A lone tyrosine, set in a strand among leucines, alanines and a fringe of charged loops, is the most distinctive residue of the site on our target, a phage tail protein.

The target sequence is: MAVRSRTVVADYLKVGEAFKLMGAGFTDINESPNAKTSTKQYVNDKSPTSSITSYEPEFEFETDQMREQEAIDFICEIGEMHKIGADAETEYIRVDLDKPAQEENSFRARKFNVAIQVDEFGAKDGEMSAKGKLLCKGDLVVGTFNTSTREFTEGFKAKAK

We start from this 63-residue minibinder: SNYRVLRLSLRMLRLEEEPDYYAVMFSLLVRDKNGKRFVIQDPIVAPKAKAEEIVRIIRRLAQ

Backbone model:
Amino acid sequence: MAVRSRTVVADYLKVGEAFKLMGAGFTDINESPNAKTSTKQYVNDKSPTSSITSYEPEFEFETDQMREQEAIDFICEIGEMHKIGADAETEYIRVDLDKPAQEENSFRARKFNVAIQVDEFGAKDGEMSAKGKLLCKGDLVVGTFNTSTREFTEGFKAKAK
Amino acid sequence: SNYRVLRLSLRMLRLEEEPDYYAVMFSLLVRDKNGKRFVIQDPIVAPKAKAEEIVRIIRRLAQ
Repeated sequence: MAVRSRTVVADYLKVGEAFKLMGAGFTDINESPNAKTSTKQYVNDKSPTSSITSYEPEFEFETDQMREQEAIDFICEIGEMHKIGADAETEYIRVDLDKPAQEENSFRARKFNVAIQVDEFGAKDGEMSAKGKLLCKGDLVVGTFNTSTREFTEGFKAKAK
Repeated sequence: SNYRVLRLSLRMLRLEEEPDYYAVMFSLLVRDKNGKRFVIQDPIVAPKAKAEEIVRIIRRLAQ
């Protein structure tokens, strides 16, 4: 019995017309589904009932400011230039490399529309860093991501064993 | 060559649910002949033999 490795999760951020891997320079990308609940007790019941009513997902990131990494440069420019609205928005894909699709080089993926919130530009031992969140907008789309072509297609069919 | 590799990060991981398959994770920080620096990075998932060949190719490029 083995714990799932973080290495099988790949993150992509759309910069311009292309998805760029959020790899080199990223020290942390943590998913928070942020499920919302409602707790009710009806007049004839002795115990309350809770249900999941919605999700407000966020992805918290931390980077070294490796500006040669296009995804990092894009994120940092948003914070530096105080970009707002659509200028701070893009697409983000989280890919499960341990969930291959029927097509070659293709894997289960979830695509999100995100607003990029840059919270902090820091420095440690003379090296600049950045922290923030990807704030998800609307519903996620489950699909298939081809890591060779960097194309997302809605819908996923698992590879036959 | 037309590129100088400044930094290599390379990891190879066996997939738990796909025996004989591996994820090769790498990043190359390179400098071209004009001094421009950029990163080449992608995950590759392949059977063991192909994954090992990919690792050898990447190491050779970094020399």

Every structure and every effect on binding here comes from a prediction, and none from the bench. Each mutant is made from the best design so far, the template, and compared with it. The first template has no reliably predicted position on the target.

The first mutant is Asp42Leu, and predicted binding moves downward. The substitution trades a charge on the binder's third strand for a hydrophobic group, but neither version docks convincingly, so no contact explains the loss.

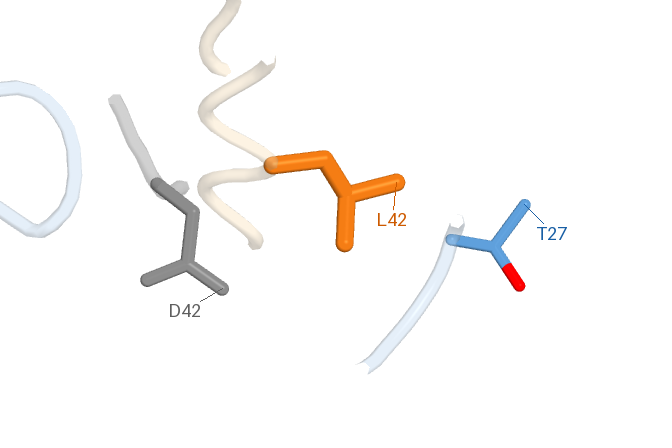
Asp42Leu near target Thr27, with the old binder laid onto the new pose, the old side chain gray, the new one orange and target residues blue. In every panel, a dashed line is a polar contact in that particular model; the text goes by what most predictions agree on, which may be fewer bonds.

Introduced together, Leu13Trp + Glu16Lys + Ser27Asp + Arg37Gln impair modelled binding. They add bulk to the first strand, reverse a loop charge and make the other two strands more negative. With the placement still uncertain, none can be singled out.

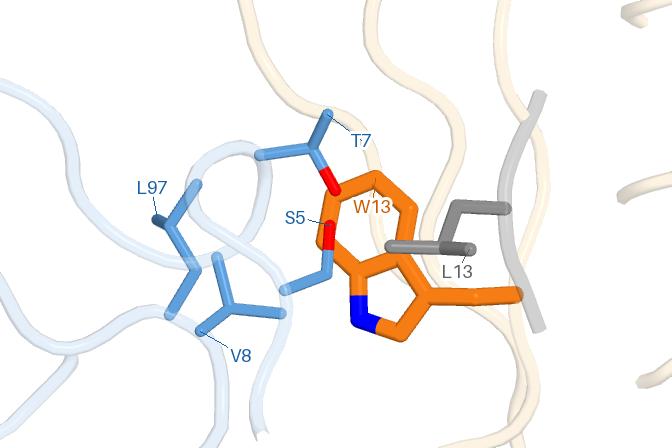
Leu13Trp with target Ser5, Thr7, Val8 and Leu97.

Set against the template, Arg37Leu is predicted to be inferior. It removes a positive charge from the third strand, and again there is no dependable interface to interpret.

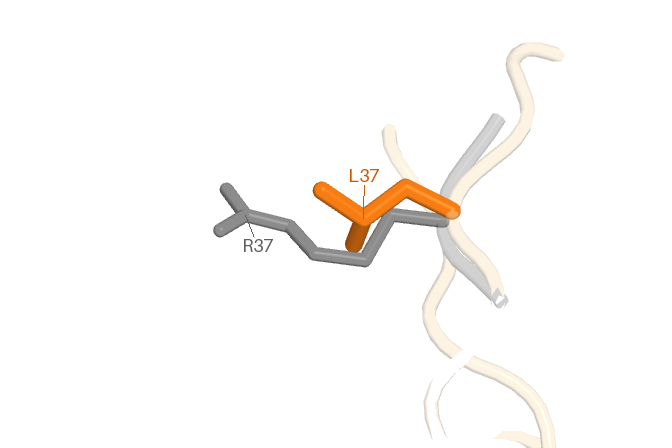
Arg37Leu, with the old binder laid onto the new pose and no target residue near enough to draw.

For Leu15Ile + Phe38Lys + Pro43Phe + Val45Leu, computed binding is lower. A conservative loop substitution and a remodelled third strand leave the docking unresolved, and the cause unknown.

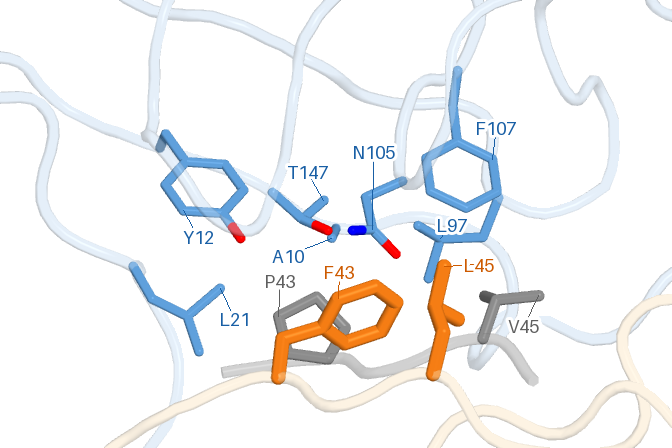
Pro43Phe and Val45Leu with target Tyr12, Leu21, Leu97 and Phe107.

If you make Leu15Lys + Val45Ile, expected binding goes down. Charging the loop and slightly enlarging a third-strand side chain does not settle the binder, so the starting design remains the template.

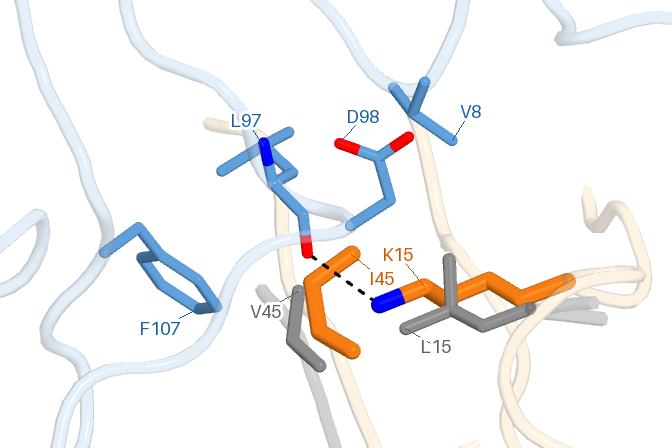
Val45Ile and Leu15Lys with target Val8, Leu97, Asp98 and Phe107.

The Met25Arg substitution greatly enhances predicted affinity, and this mutant becomes the template. The binder now takes up a well-defined position. From the second strand, Arg25 hydrogen-bonds to the backbone of target Thr7 and Val9, where a helix gives way to a strand, and rests against target Thr7 and Ala10. Methionine has length but no side-chain donors, whereas a guanidinium group can serve several carbonyls at once. That probably anchors the binder.

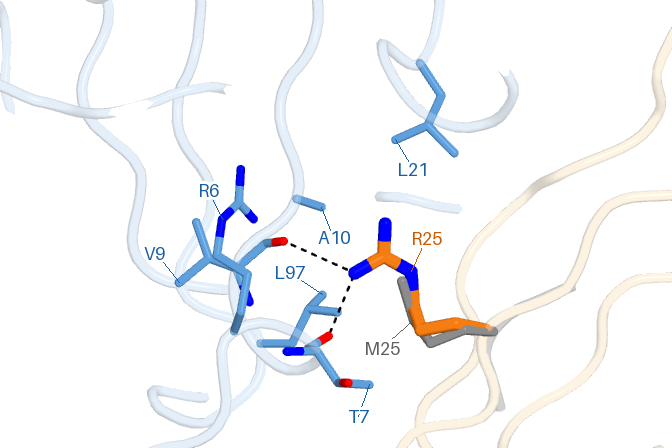
Met25Arg with target Arg6, Thr7, Val9 and Ala10.

With Glu18Tyr + Tyr21Lys + Phe26Tyr + Gln41Glu, modelled binding moves sharply upward, and all four are carried forward. In the binder's loop, Glu18 touches only target Pro100, while Tyr18 also lies against target Lys159 and Lys161 and hydrogen-bonds to the Lys159 backbone. Binder Lys21 gives up the tyrosine's hydrogen bond to that same Lys159 and brings a like charge close, which looks unfavorable. Binder position 26 makes no lasting contact in either form.

On the third strand, Glu41 keeps the glutamine's hydrogen bonds to target Gln69 and the Ala24 backbone, loses the one to the target Leu21 backbone, and nestles against Leu21 and Gly23. Elsewhere, binder Glu17 and Arg25 gain packing while Pro43 and Val45 lose some. Tyr18 is a plausible contributor, but no mutant isolates it.

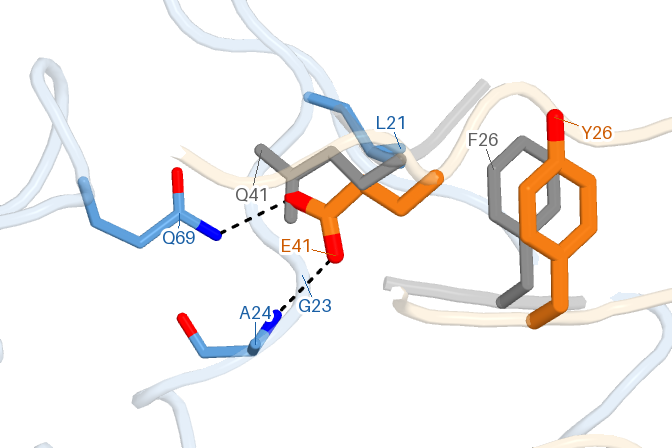
Gln41Glu and Phe26Tyr with target Leu21, Gly23, Ala24 and Gln69.

In this template, Leu13Met + Glu17Asp + Tyr18Arg + Pro43Arg severely impair predicted binding, and the docking becomes uncertain. The substitutions disturb Leu13 on target Thr7, the Glu17 salt bridges to target Lys99 and Lys161, the Tyr18 contacts, and Pro43 on target Leu21 and Leu97. One arginine would face lysines and the other leucines, both likely mismatches, though the blame cannot be divided.

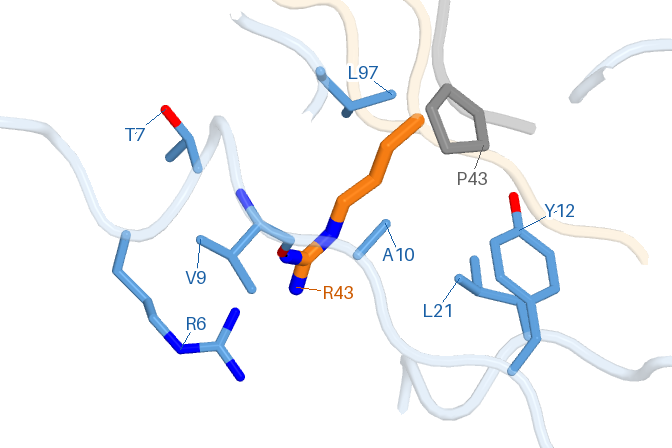
Pro43Arg with target Ala10, Tyr12, Leu21 and Leu97.

Compared with the template, Leu15Ala + Leu29Pro + Phe38Leu + Glu41Leu is computed to be far inferior, with no clear placement. In the template, Leu15 meets target Asp98, and Leu29 leans on target Glu68, which Phe38 only grazes. Proline may disrupt the second strand, and leucine cannot make the side-chain hydrogen bonds of Glu41. Either could matter.

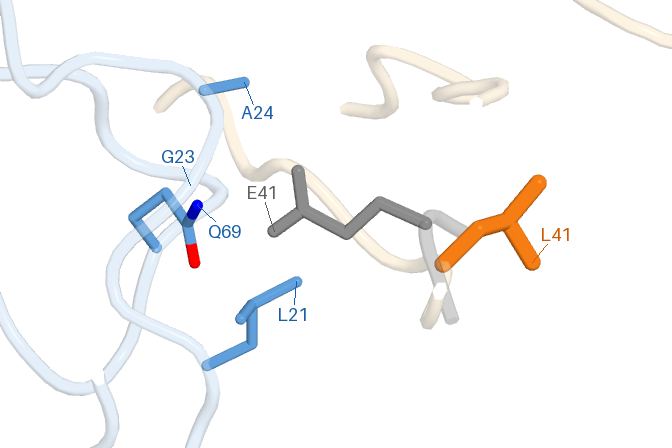
Glu41Leu laid onto the earlier pose, with target Leu21, Gly23, Ala24 and Gln69.

For Glu41Phe alone, expected binding is much lower, and the binder no longer settles on the site. A phenyl ring offers nothing polar to target Gln69 or the Ala24 backbone, so hydrophobic bulk apparently cannot replace those hydrogen bonds, even next to target Leu21.

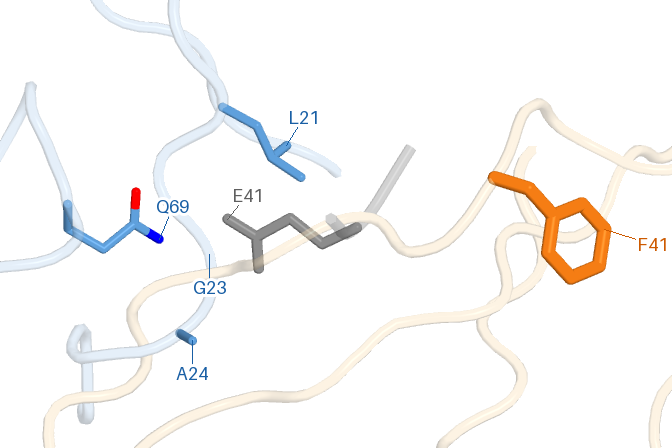
Glu41Phe laid onto the earlier pose, with target Leu21, Gly23, Ala24 and Gln69.

Make Asp42Thr, and predicted binding drops steeply, taking the defined interface with it. Binder Asp42 forms a salt bridge with target Arg150. Threonine generally suits a strand but is neutral, so the charge seems to be what counts, consistent with the earlier loss for leucine here.

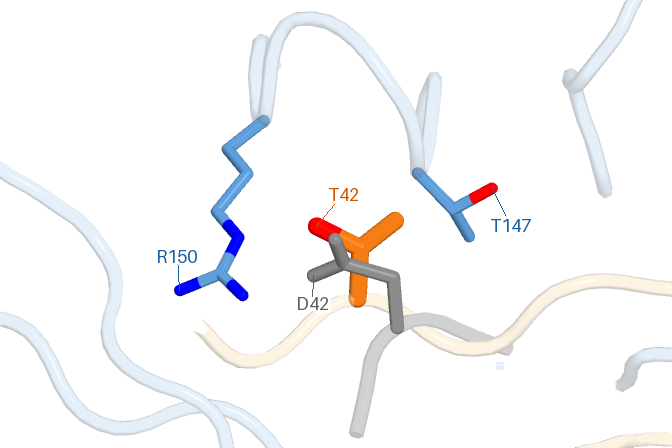
Asp42Thr with target Thr147 and Arg150.

The Glu41Asp substitution greatly reduces modelled affinity and leaves the docking unresolved. The charge is unchanged, but the side chain is one methylene shorter. Presumably this position needs the reach to target Ala24 and Gln69 that both glutamate and glutamine provide.

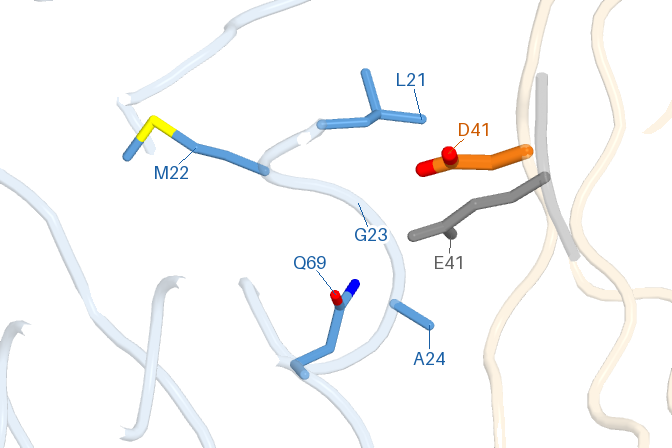
Glu41Asp laid onto the earlier pose, with target Leu21, Met22, Gly23, Ala24 and Gln69.

With Arg37Asn + Phe38Tyr, computed binding moves upward, and the pair joins the template. On the third strand, the Arg37 salt bridge to target Glu68 becomes a hydrogen bond from Asn37, with packing retained. Tyr38 loses the phenylalanine's faint contact with that glutamate. Meanwhile binder Leu13 picks up target Val8, and Arg25 shifts its packing from target Leu97 to Ala10. The binder may sit a little differently, but the local contacts do not explain the gain, and neither substitution is tested alone.

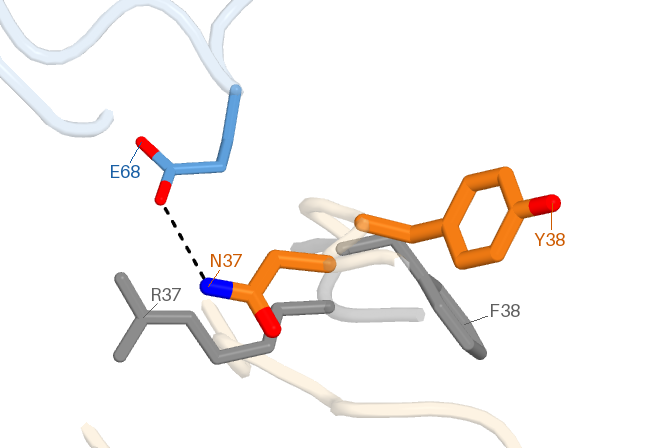
Arg37Asn and Phe38Tyr with target Glu68.

Introducing Arg25Ile + Val39His badly impairs predicted binding, and no trustworthy placement remains. An isoleucine side chain cannot bond to the backbone of target Thr7 and Val9, while histidine puts a larger, polar ring where Val39 meets target Glu68. Losing the arginine is the likelier cause, given what it does in place of methionine, but histidine may contribute.

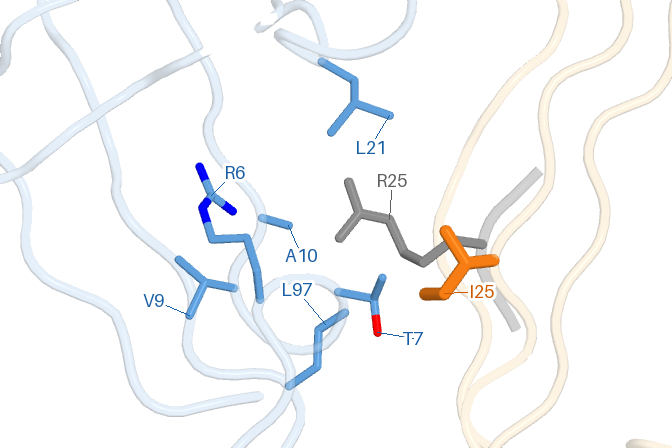
Arg25Ile with target Thr7, Val9, Ala10 and Leu97.

Against the template, Lys21Arg + Glu41Arg is modelled as far inferior, and its docking is uncertain. The first substitution keeps a positive charge beside target Pro100 and Lys159. The second reverses the charge and lengthens a residue that bonds to target Ala24 and Gln69 and, in this template, makes a backbone hydrogen bond with target Arg150. The other losses at position 41 point toward Glu41Arg, without proving it.

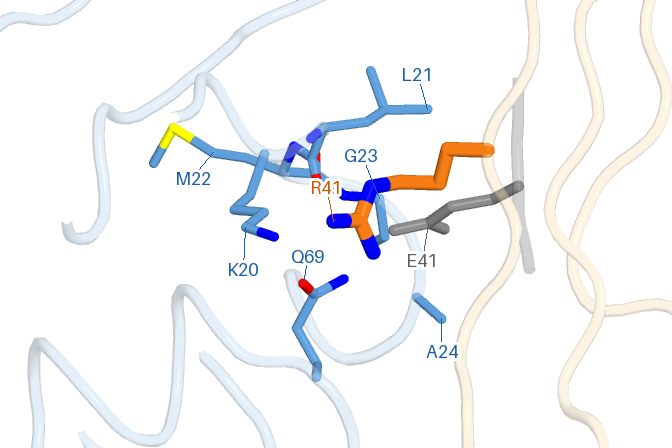
Glu41Arg laid onto the earlier pose, with target Lys20, Leu21, Ala24 and Gln69.

For Glu17Lys + Lys21Leu + Asn37Ala + Pro43Ile, expected binding is lower, although the binder stays docked. Lys17 forfeits the salt bridge to target Lys161 and scarcely reaches it, and Ala37 touches target Glu68 without a hydrogen bond. Ile43 keeps target Leu21 and Leu97 but loses Tyr12 and Thr147, which the template's proline also contacts. Binder Val39 gains target Ala24, Leu13 loses target Val8, and Arg25 comes near the like charge of target Arg6. Leucine at binder position 21 removes the repulsion with target Lys159, but any benefit seems outweighed.

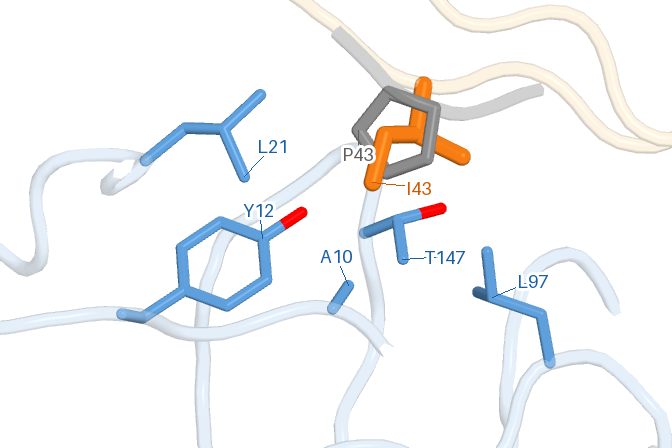
Pro43Ile with target Tyr12, Leu21, Leu97 and Thr147.

If you make Arg25Trp, predicted binding goes down, though the interface survives. The indole lies against target Thr7, Val9, Ala10 and Leu21 but makes none of the arginine's backbone hydrogen bonds. Farther off, target Lys159 loses its packing with binder Tyr18 and its close charge approach to Lys21. A large, flat side chain apparently compensates only in part for the missing bonds.

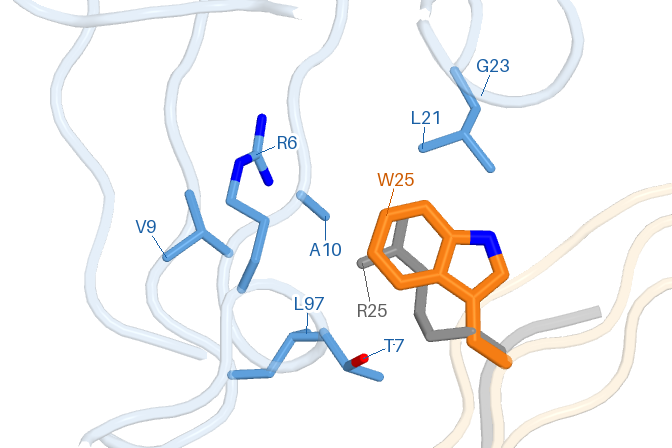
Arg25Trp with target Thr7, Val9, Ala10 and Leu21.

The best design therefore carries Glu18Tyr + Tyr21Lys + Met25Arg + Phe26Tyr + Arg37Asn + Phe38Tyr + Gln41Glu. It is predicted to bind far better than the start, through a confidently modelled interface.

Its sequence is: SNYRVLRLSLRMLRLEEYPDKYAVRYSLLVRDKNGKNYVIEDPIVAPKAKAEEIVRIIRRLAQ

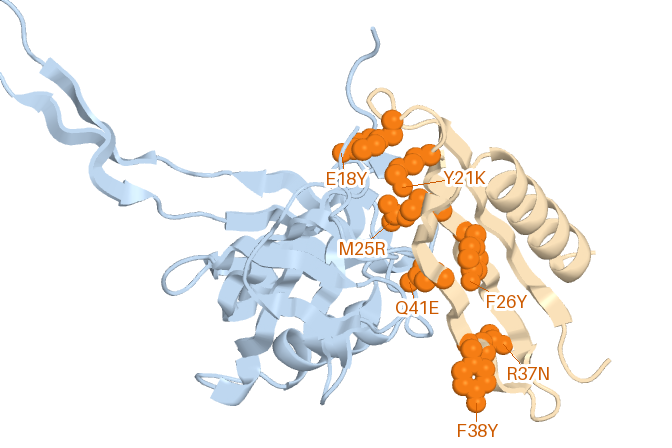
The whole final complex, with the target pale blue, the binder pale orange and side chains that differ from the start as orange spheres.

What the predictions favor most clearly is three polar anchors on the binder: arginine at 25 for the backbone of target Thr7 and Val9, a polar side chain of glutamate's length at 41 for target Ala24 and Gln69, and aspartate at 42 for target Arg150. Each is supported by single substitutions.

Less certainly, since the evidence comes from combined substitutions, they favor a compact proline at 43 against target Tyr12, Leu21 and Leu97, an acid at 17 and a tyrosine at 18 toward the target's C-terminal lysines, and a hydrogen-bonding residue at 37 for target Glu68. Hydrophobic side chains at binder positions 13, 15, 29, 39 and 45 supply the surrounding packing. The predictions argue against hydrophobic replacements at 25, a shorter, nonpolar or positive residue at 41, a neutral one at 42, and probably positive charge at 17, 18 or 43.